# Mutating a nanobody against a nuclear transport factor 2 family protein

The target is a nuclear transport factor 2 family protein from the Terrabacteria group.

Target sequence: MTPKELFDRQMEYLQAKAVDPLIDNNYNEDAELISLVGDPFVVKGSAALKTHFRNYLAQTGDFQEIVLTKVVETEDTFAVEAQVTLNQNGQIIQIGVYDAFHLQNGKIARHFTGIK

Starting nanobody, numbered sequentially along the chain: DVQLQESGGGSVQAGGSLTLSCTASGLIANLHDMGWYRQAPGKERELIATITSGGRIKYKDSVQGRFIITRDNTGDNTKSTVTLQMNRLKPEDTAVYYCNTENVQFGITTWGQGTRVTVSS

Predicted complex (target, then binder):
């Protein structure tokens, strides 16, 4: 699976809020999410990642639009700058995000995330 | 969604102390700043103290040295408890005190229901 194909599947899982298949199918069991949002932190392993994404997706509201403004793809990496539009109970919120995915064995080994 | 539970308000004589507590659940502790605000009758809600997930603290000048904010996160980062120790209370500290959380990624703020503090002269 190419990094772009995995990223497309990542977007489908996020928009469907399908946490279990998101983590089980896209992330290595020992994968790390490294966040630079706020004070930096790391989430490691499938169980911790599921807890993290469950709480994260409970707070996004509905994804209304995702526009990729910059894309970098290599043999094992997919990185994006994106503008995300969220609908939170009728309130429209727009945020800029950076995400980079380093793949190992066809799954995410490291996921870097931040905001503009 | 984040849920907040506040406790610790009440009445006290000037010079006394009170401790407020607020537990937030259903959050990602590392993405949430927490704080205390207060609102006296006829006044706007004002910021008293904030504490980031990493422990960086800010106080309103008028409470600096009298109020102490602390924060404890669970090991799985799904709950945070902040405590506001209020010392040497003055009648002008009388207000409803609100705990809040802010998700620093989305800017979403969750407010507690408020707890009344009354300081008698």
């Amino acid at each position: 699976m190419t990094p772009k194909e995995l990223f497309d599947r990542q977007m489908e899982y996020l928009q469907a809020k399908a946490v279990d298949p998101l983590i089980d199918n896209n992330y290595n069991e020992d994968a790390e999410l490294i966040s630079l949002v706020g004070d930096p932190f790391v989430v490691k392993g499938s169980a911790a990642l599921k807890t993290h994404f469950r709480n994260y997706l409970a707070q996004t509201g509905d994804f209304q639009e995702i526009v990729l403004t910059k894309v970098v793809e290599t043999e094992d990496t997919f990185a994006v700058e994106a503008q995300v539009t969220l609908n939170q109970n009728g309130q429209i919120i727009q945020i800029g995000v950076y995400d980079a995915f380093h793949l190992q064995n066809g799954k995410i080994a490291r996921h870097f995330t931040g905001i503009k | 969604d984040v849920q907040l539970q506040e406790s610790g308000g009440g009445s006290v004589q000037a010079g006394g102390s009170l401790t407020l507590s607020c537990t937030a659940s259903g959050l990602i502790a590392n993405l949430h700043d927490m704080g205390w605000y207060r609102q006296a009758p006829g006044k706007e809600r004002e910021l008293i103290a904030t504490i980031t997930s990493g422990g960086r603290i800010k106080y309103k000048d008028s409470v600096q040295g009298r109020f102490i904010i602390t924060r404890d996160n669970t090991g799985d980062n799904t709950k945070s408890t902040v405590t506001l120790q209020m010392n040497r209370l003055k009648p002008e500290d009388t207000a409803v005190y609100y705990c809040n959380t802010e998700n620093v990624q989305f800017g979403i703020t969750t407010w507690g229901q408020g707890t009344r503090v009354t300081v008698s002269s």

All structures and effects on binding described here are computed predictions, not laboratory measurements.

1. In the binder's CDR2, S53 hydrogen-bonds to target loop residue D39, and R56 forms a salt bridge with it. What does S53K+R56H do? Predicted binding is much weaker than for the starting design, and the mutant has no reliable pose. Histidine is shorter than arginine and mostly neutral, so a lost salt bridge is a plausible cause, but either mutation could be responsible.

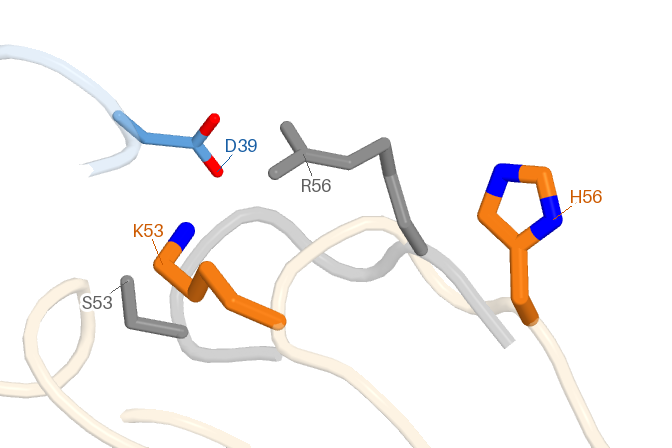
S53K+R56H near target D39, with old side chains in gray, new ones in orange and target residues in blue. Each close-up shows one of several predicted models, with close polar atoms joined by dashes; a bond that most other predictions lack is treated as absent in the text.

2. Binder L27, in CDR1, hydrogen-bonds through its backbone to N55 on a target helix. How does L27F compare with the starting design? It scores far below, with no dependable placement on the target. Phenylalanine has the same backbone, so its ring may instead disturb how the loop sits.

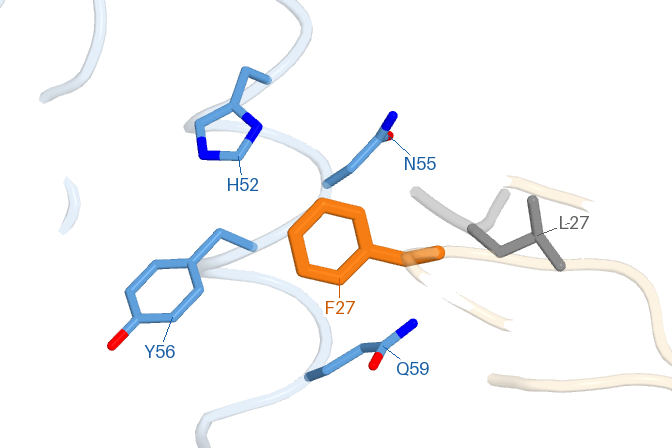
L27F with target H52, N55, Y56 and Q59.

3. In CDR3, binder Q105 rests against target V37 and I115. What follows from Q105E? The predicted effect is strongly negative, and the complex is too uncertain to read contacts from. A charge beside hydrophobic residues can be costly, but that is only a guess about this particular background.

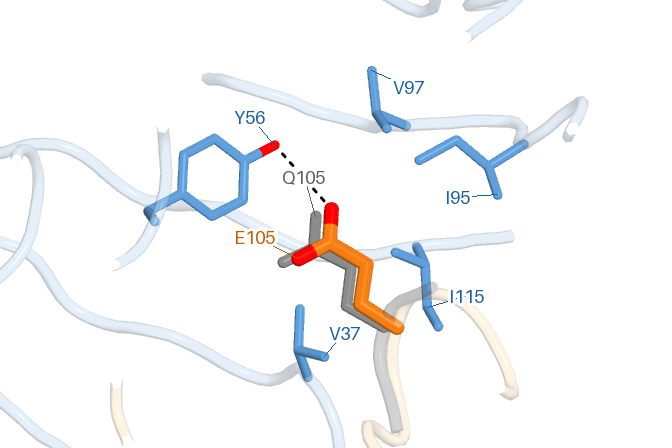
Q105E with target V37, Y56, I95, V97 and I115.

4. The ring of binder F106, in CDR3, lies among target Y56, Q59, T60, L86 and I95. What happens with F106N? Predicted binding is far weaker, and no convincing pose emerges. A small, polar asparagine probably cannot fill this largely hydrophobic pocket between helix and strands.

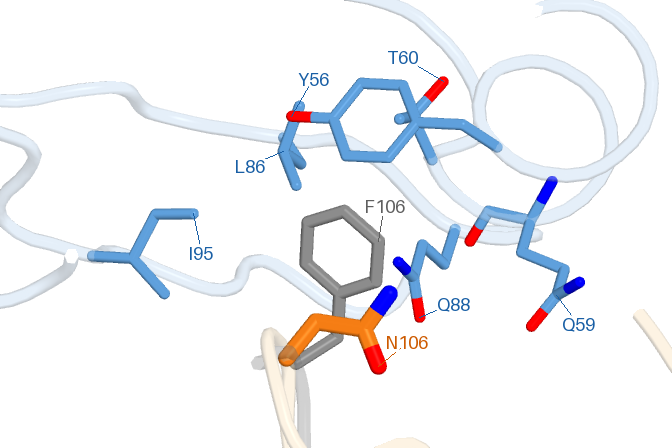
F106N overlaid on the earlier design's pose, with target Y56, Q59, T60, L86 and I95.

5. Binder G54, in CDR2, makes a backbone hydrogen bond to target D39. Where does G54W rank? It scores far below the starting design, and its position on the target is unresolved. Tryptophan may crowd the target loop, or CDR2 may need a backbone shape that glycine adopts most easily.

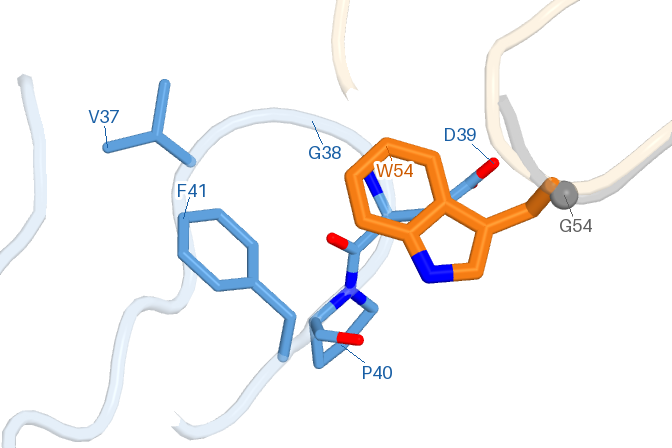
G54W overlaid on the earlier design's pose, with the target segment from V37 to F41.

6. Binder N30, in CDR1, touches target F41, while N103, in CDR3, hydrogen-bonds to target Q59. What is the effect of N30F+N103S? The prediction is strongly negative, again without a trustworthy pose. Phenylalanine may be too bulky and serine too short, though their effects cannot be separated. The starting design remains the best design so far.

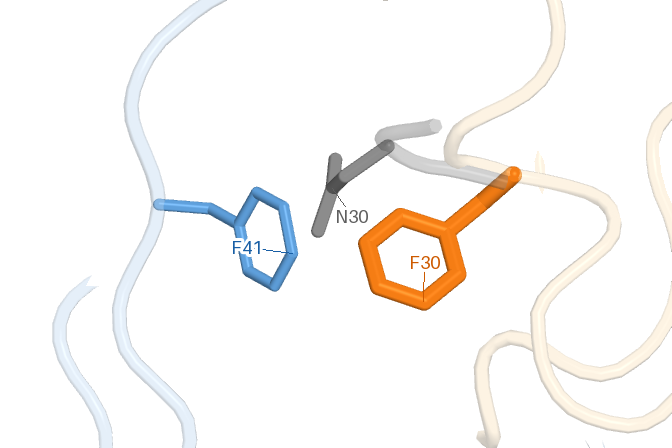
N30F overlaid on the earlier design's pose, with target F41.

7. Binder T52, in CDR2, also hydrogen-bonds to target D39. How does T52K fare? Predicted binding is stronger, making this the best design so far. The lysine has no persistent target contact, and binder S53, G54 and R56 lose their bonds to D39. In exchange, binder N30 bonds to the D39 backbone through both its own backbone and its side chain, and binder I28 reaches target F41. The benefit seems indirect, with CDR1 taking over the hold on this loop.

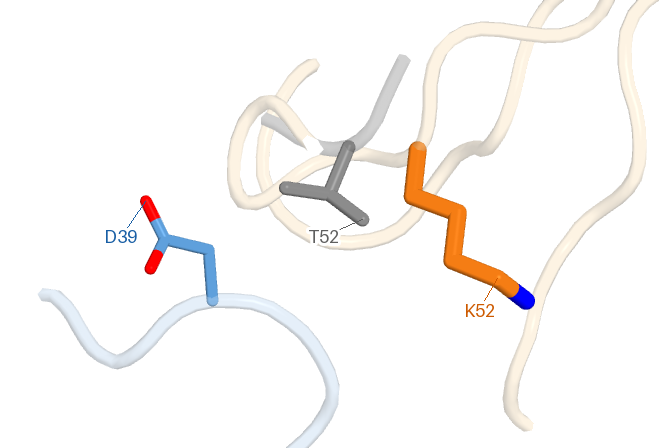
T52K with target D39.

8. In the T52K design, CDR3 residue I108 leans on target Q59 and Q88. What does I108P do? The mutant scores far below its parent and cannot be placed with confidence. Proline removes the branched side chain and restricts the backbone, either of which could unsettle CDR3.

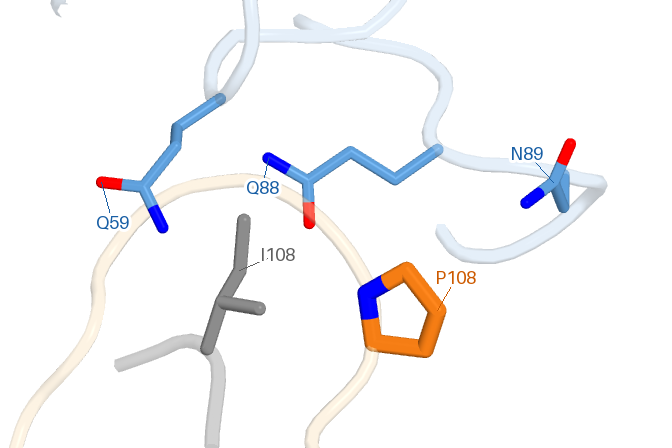
I108P overlaid on the earlier design's pose, with target Q59, Q88 and N89.

9. With T52K present, binder Q105 touches target V37, Y56, I95 and I115 and hydrogen-bonds to Y56. What does Q105E do in this setting? The predicted effect is positive, and T52K+Q105E becomes the best design so far. Glutamate keeps the same contacts, so they do not explain the gain, although a carboxylate may accept the tyrosine's hydrogen bond more strongly. The contrast with mutant 3 shows that one mutation can have opposite predicted effects in different backgrounds.

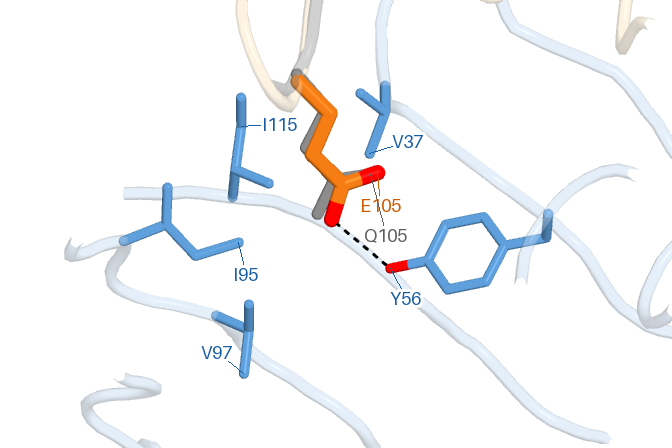
Q105E with target V37, Y56, I95, V97 and I115.

10. Binder E105 now occupies that site, bonded to target Y56. What comes of reversing its charge with E105R? Predicted binding is weaker, so glutamate stays. Arginine keeps the Y56 bond and adds one to target T113, but it loses target I95, and binder L31 loses Y56. The longer side chain probably fits less snugly, and the extra bond does not compensate.

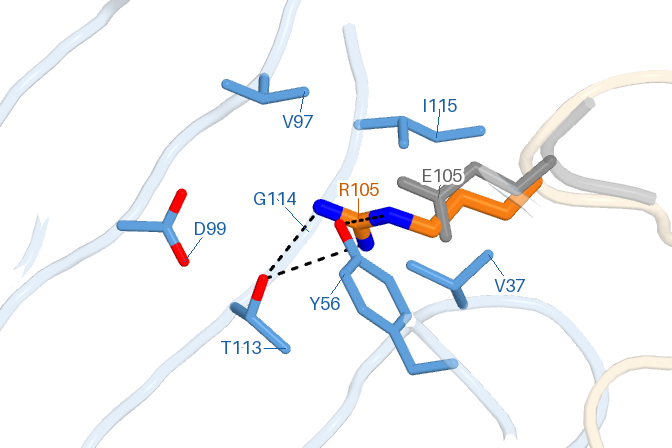
E105R with target V37, Y56, D99, T113 and I115.

11. In CDR1, binder G26 only grazes target N55, while L31 sits against target V37, F41 and Y56. How does G26D+L31I compare? It scores above the best design so far and takes its place. D26 still only grazes N55, and I31 keeps V37 and F41 but leaves Y56. Binder framework residue D1 gains a hydrogen bond to target Q59, while binder N103 lies less closely against Q59. A small repositioning may be the reason, but neither mutation can be credited alone.

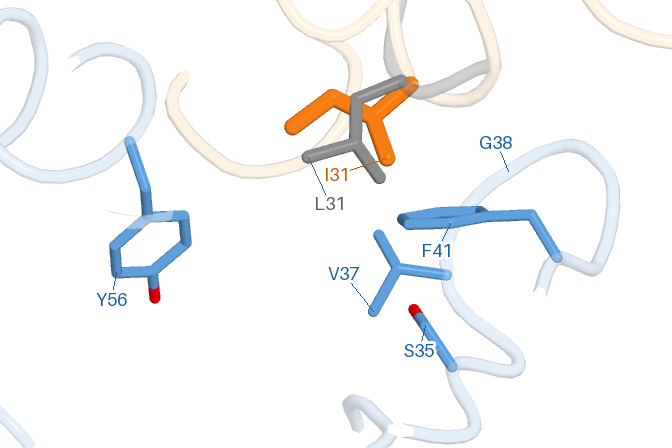
L31I with target S35, V37, G38, F41 and Y56.

12. Binder D26 is at the edge of target N55, to which L27 makes its backbone bond. What results from D26L+L27Y? The predicted effect is strongly negative. L26 reaches target Q59, but Y27 loses the N55 bond. Binder D1 also loses Q59, I28 loses target F41, and N30 loses a bond to the target D39 backbone. As with L27F, an aromatic ring may displace CDR1, though D26L could contribute.

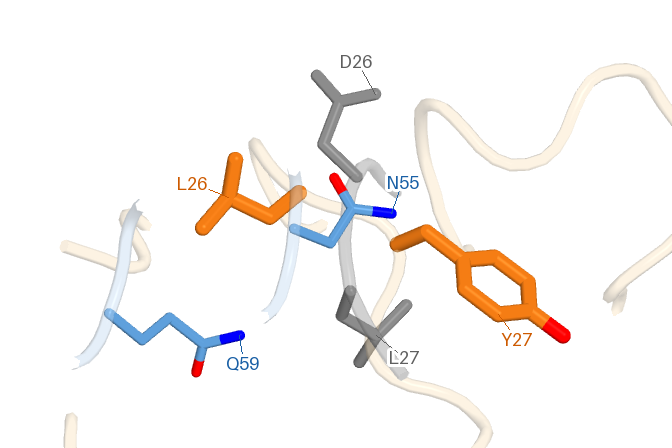
D26L+L27Y with target N55 and Q59.

13. Binder I108 still lies against target Q59 and Q88. What does I108D change? Predicted binding becomes much weaker. Aspartate makes only slight contact with Q88, and hydrogen bonds disappear from binder D1 to target Q59 and from binder N30 to the backbone of target D39 and P40. Together with I108P, this suggests that isoleucine's nonpolar bulk helps seat the binder, even against polar glutamines.

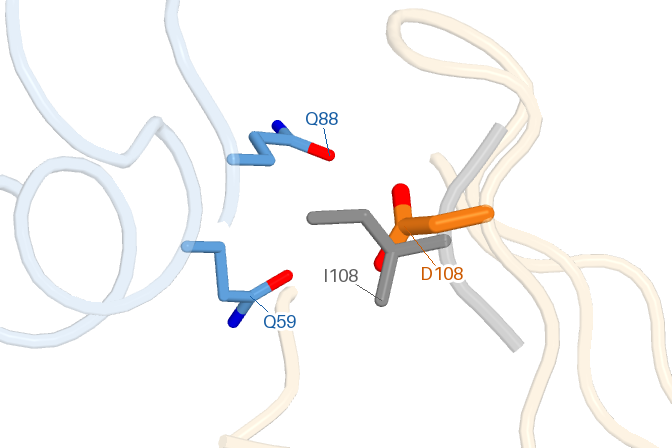
I108D with target Q59 and Q88.

14. Binder L27 holds target N55 through its backbone, and G54 now just brushes target D39. How does L27V+G54E fare? It scores below the best design so far. V27 keeps the N55 bond and E54 presses against D39, but binder D1 loses its bond to target Q59, and binder N30 its bond to the target P40 backbone. Placing one acid beside another may be unfavorable, although valine could share the cost.

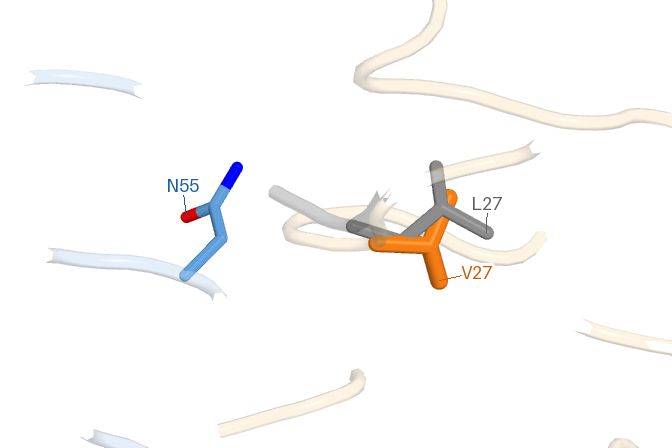
L27V with target N55.

15. Binder I31 meets the hydrophobic target residues V37 and F41. What is the outcome of I31W? Predicted binding is far weaker. Tryptophan keeps both contacts, adds target H52 and Y56, and hydrogen-bonds to target S35. However, binder E105 loses target V37 and its bond to Y56, and binder D1 loses target Q59. The large ring appears to make its contacts at the expense of CDR3.

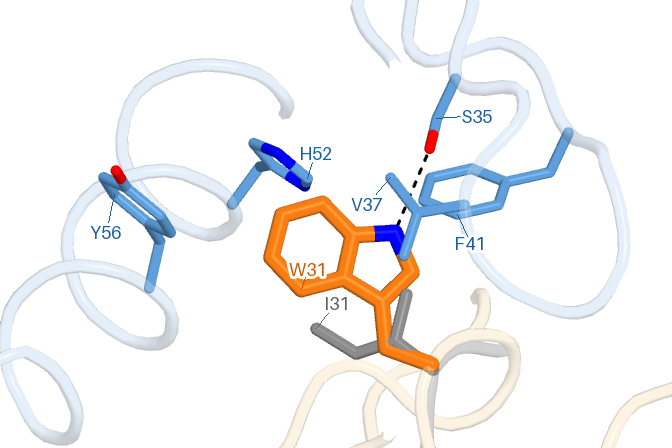
I31W with target S35, V37, F41, H52 and Y56.

16. Binder L27 bonds to target N55, and F106 fills the pocket lined by target Y56, Q59, T60, L86 and I95. What does L27I+F106S do? The predicted effect is heavily negative. I27 loses the N55 bond, and S106 only skims target I93 and I95. Binder D1, N30 and E105 lose contacts too. An emptied pocket is a likely cause, given F106N, but L27I may add to the loss.

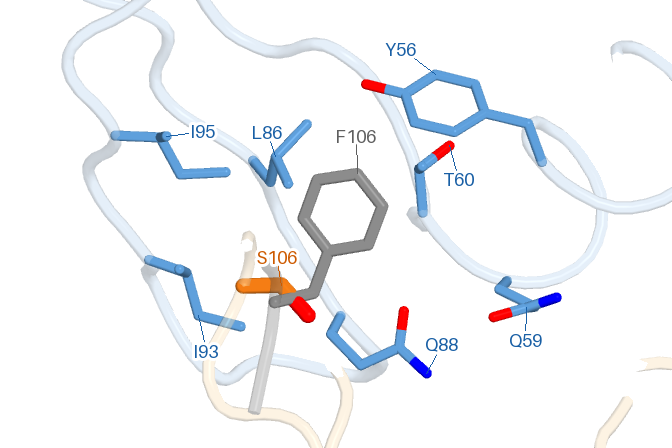
F106S with target Y56, Q59, T60, L86, I93 and I95.

17. In the best design so far, binder S53 hydrogen-bonds to the backbone of target D39. Where does S53M rank? It scores below that design and is not kept. Methionine lies against target G38 and D39 without making the bond, which suggests that a small hydroxyl suits this loop better than added nonpolar surface.

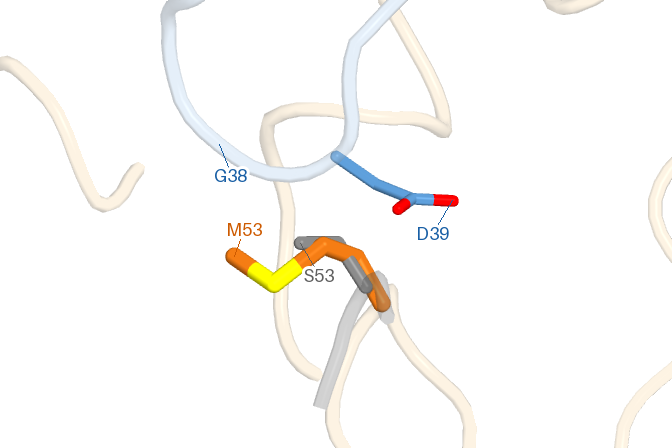
S53M with target G38 and D39.

The best design overall is mutant 11, which carries G26D+L31I+T52K+Q105E. It scores far above the starting design, and its interface is predicted with confidence.

Final sequence: DVQLQESGGGSVQAGGSLTLSCTASDLIANIHDMGWYRQAPGKERELIATIKSGGRIKYKDSVQGRFIITRDNTGDNTKSTVTLQMNRLKPEDTAVYYCNTENVEFGITTWGQGTRVTVSS

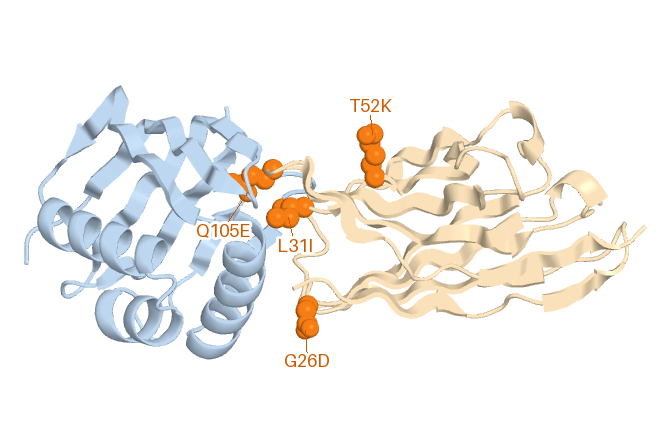
The final complex, with the target in pale blue, the binder in pale orange and side chains that differ from the start as orange spheres.

For this target, the predictions favor a hydrophobic center with hydrogen bonds around it. In the binder's CDR3, they favor aromatic F106 in the pocket formed by target Y56, Q59, T60, L86 and I95, and nonpolar I108 against target Q59 and Q88. At binder position 105, glutamate bonded to target Y56 is preferred to glutamine or arginine once T52K is present, though it does poorly in the starting background.

In CDR1, the favored design uses medium-sized aliphatic side chains: I28 against target F41, H52, N55 and Y56, I31 against target V37 and F41, and L27 with its backbone bonded to target N55. Small polar residues, binder N30 and S53, hold the target's D39 loop, while binder D1, H32 and N103 hydrogen-bond to target Q59. Binder K52 appears to help indirectly.

The predictions argue against aromatic rings at binder position 27, tryptophan at 31 or 54, methionine at 53, small polar residues at 106, and proline or aspartate at 108. They favor preserving the fit of both CDR1 and CDR3 over adding contacts at a single position.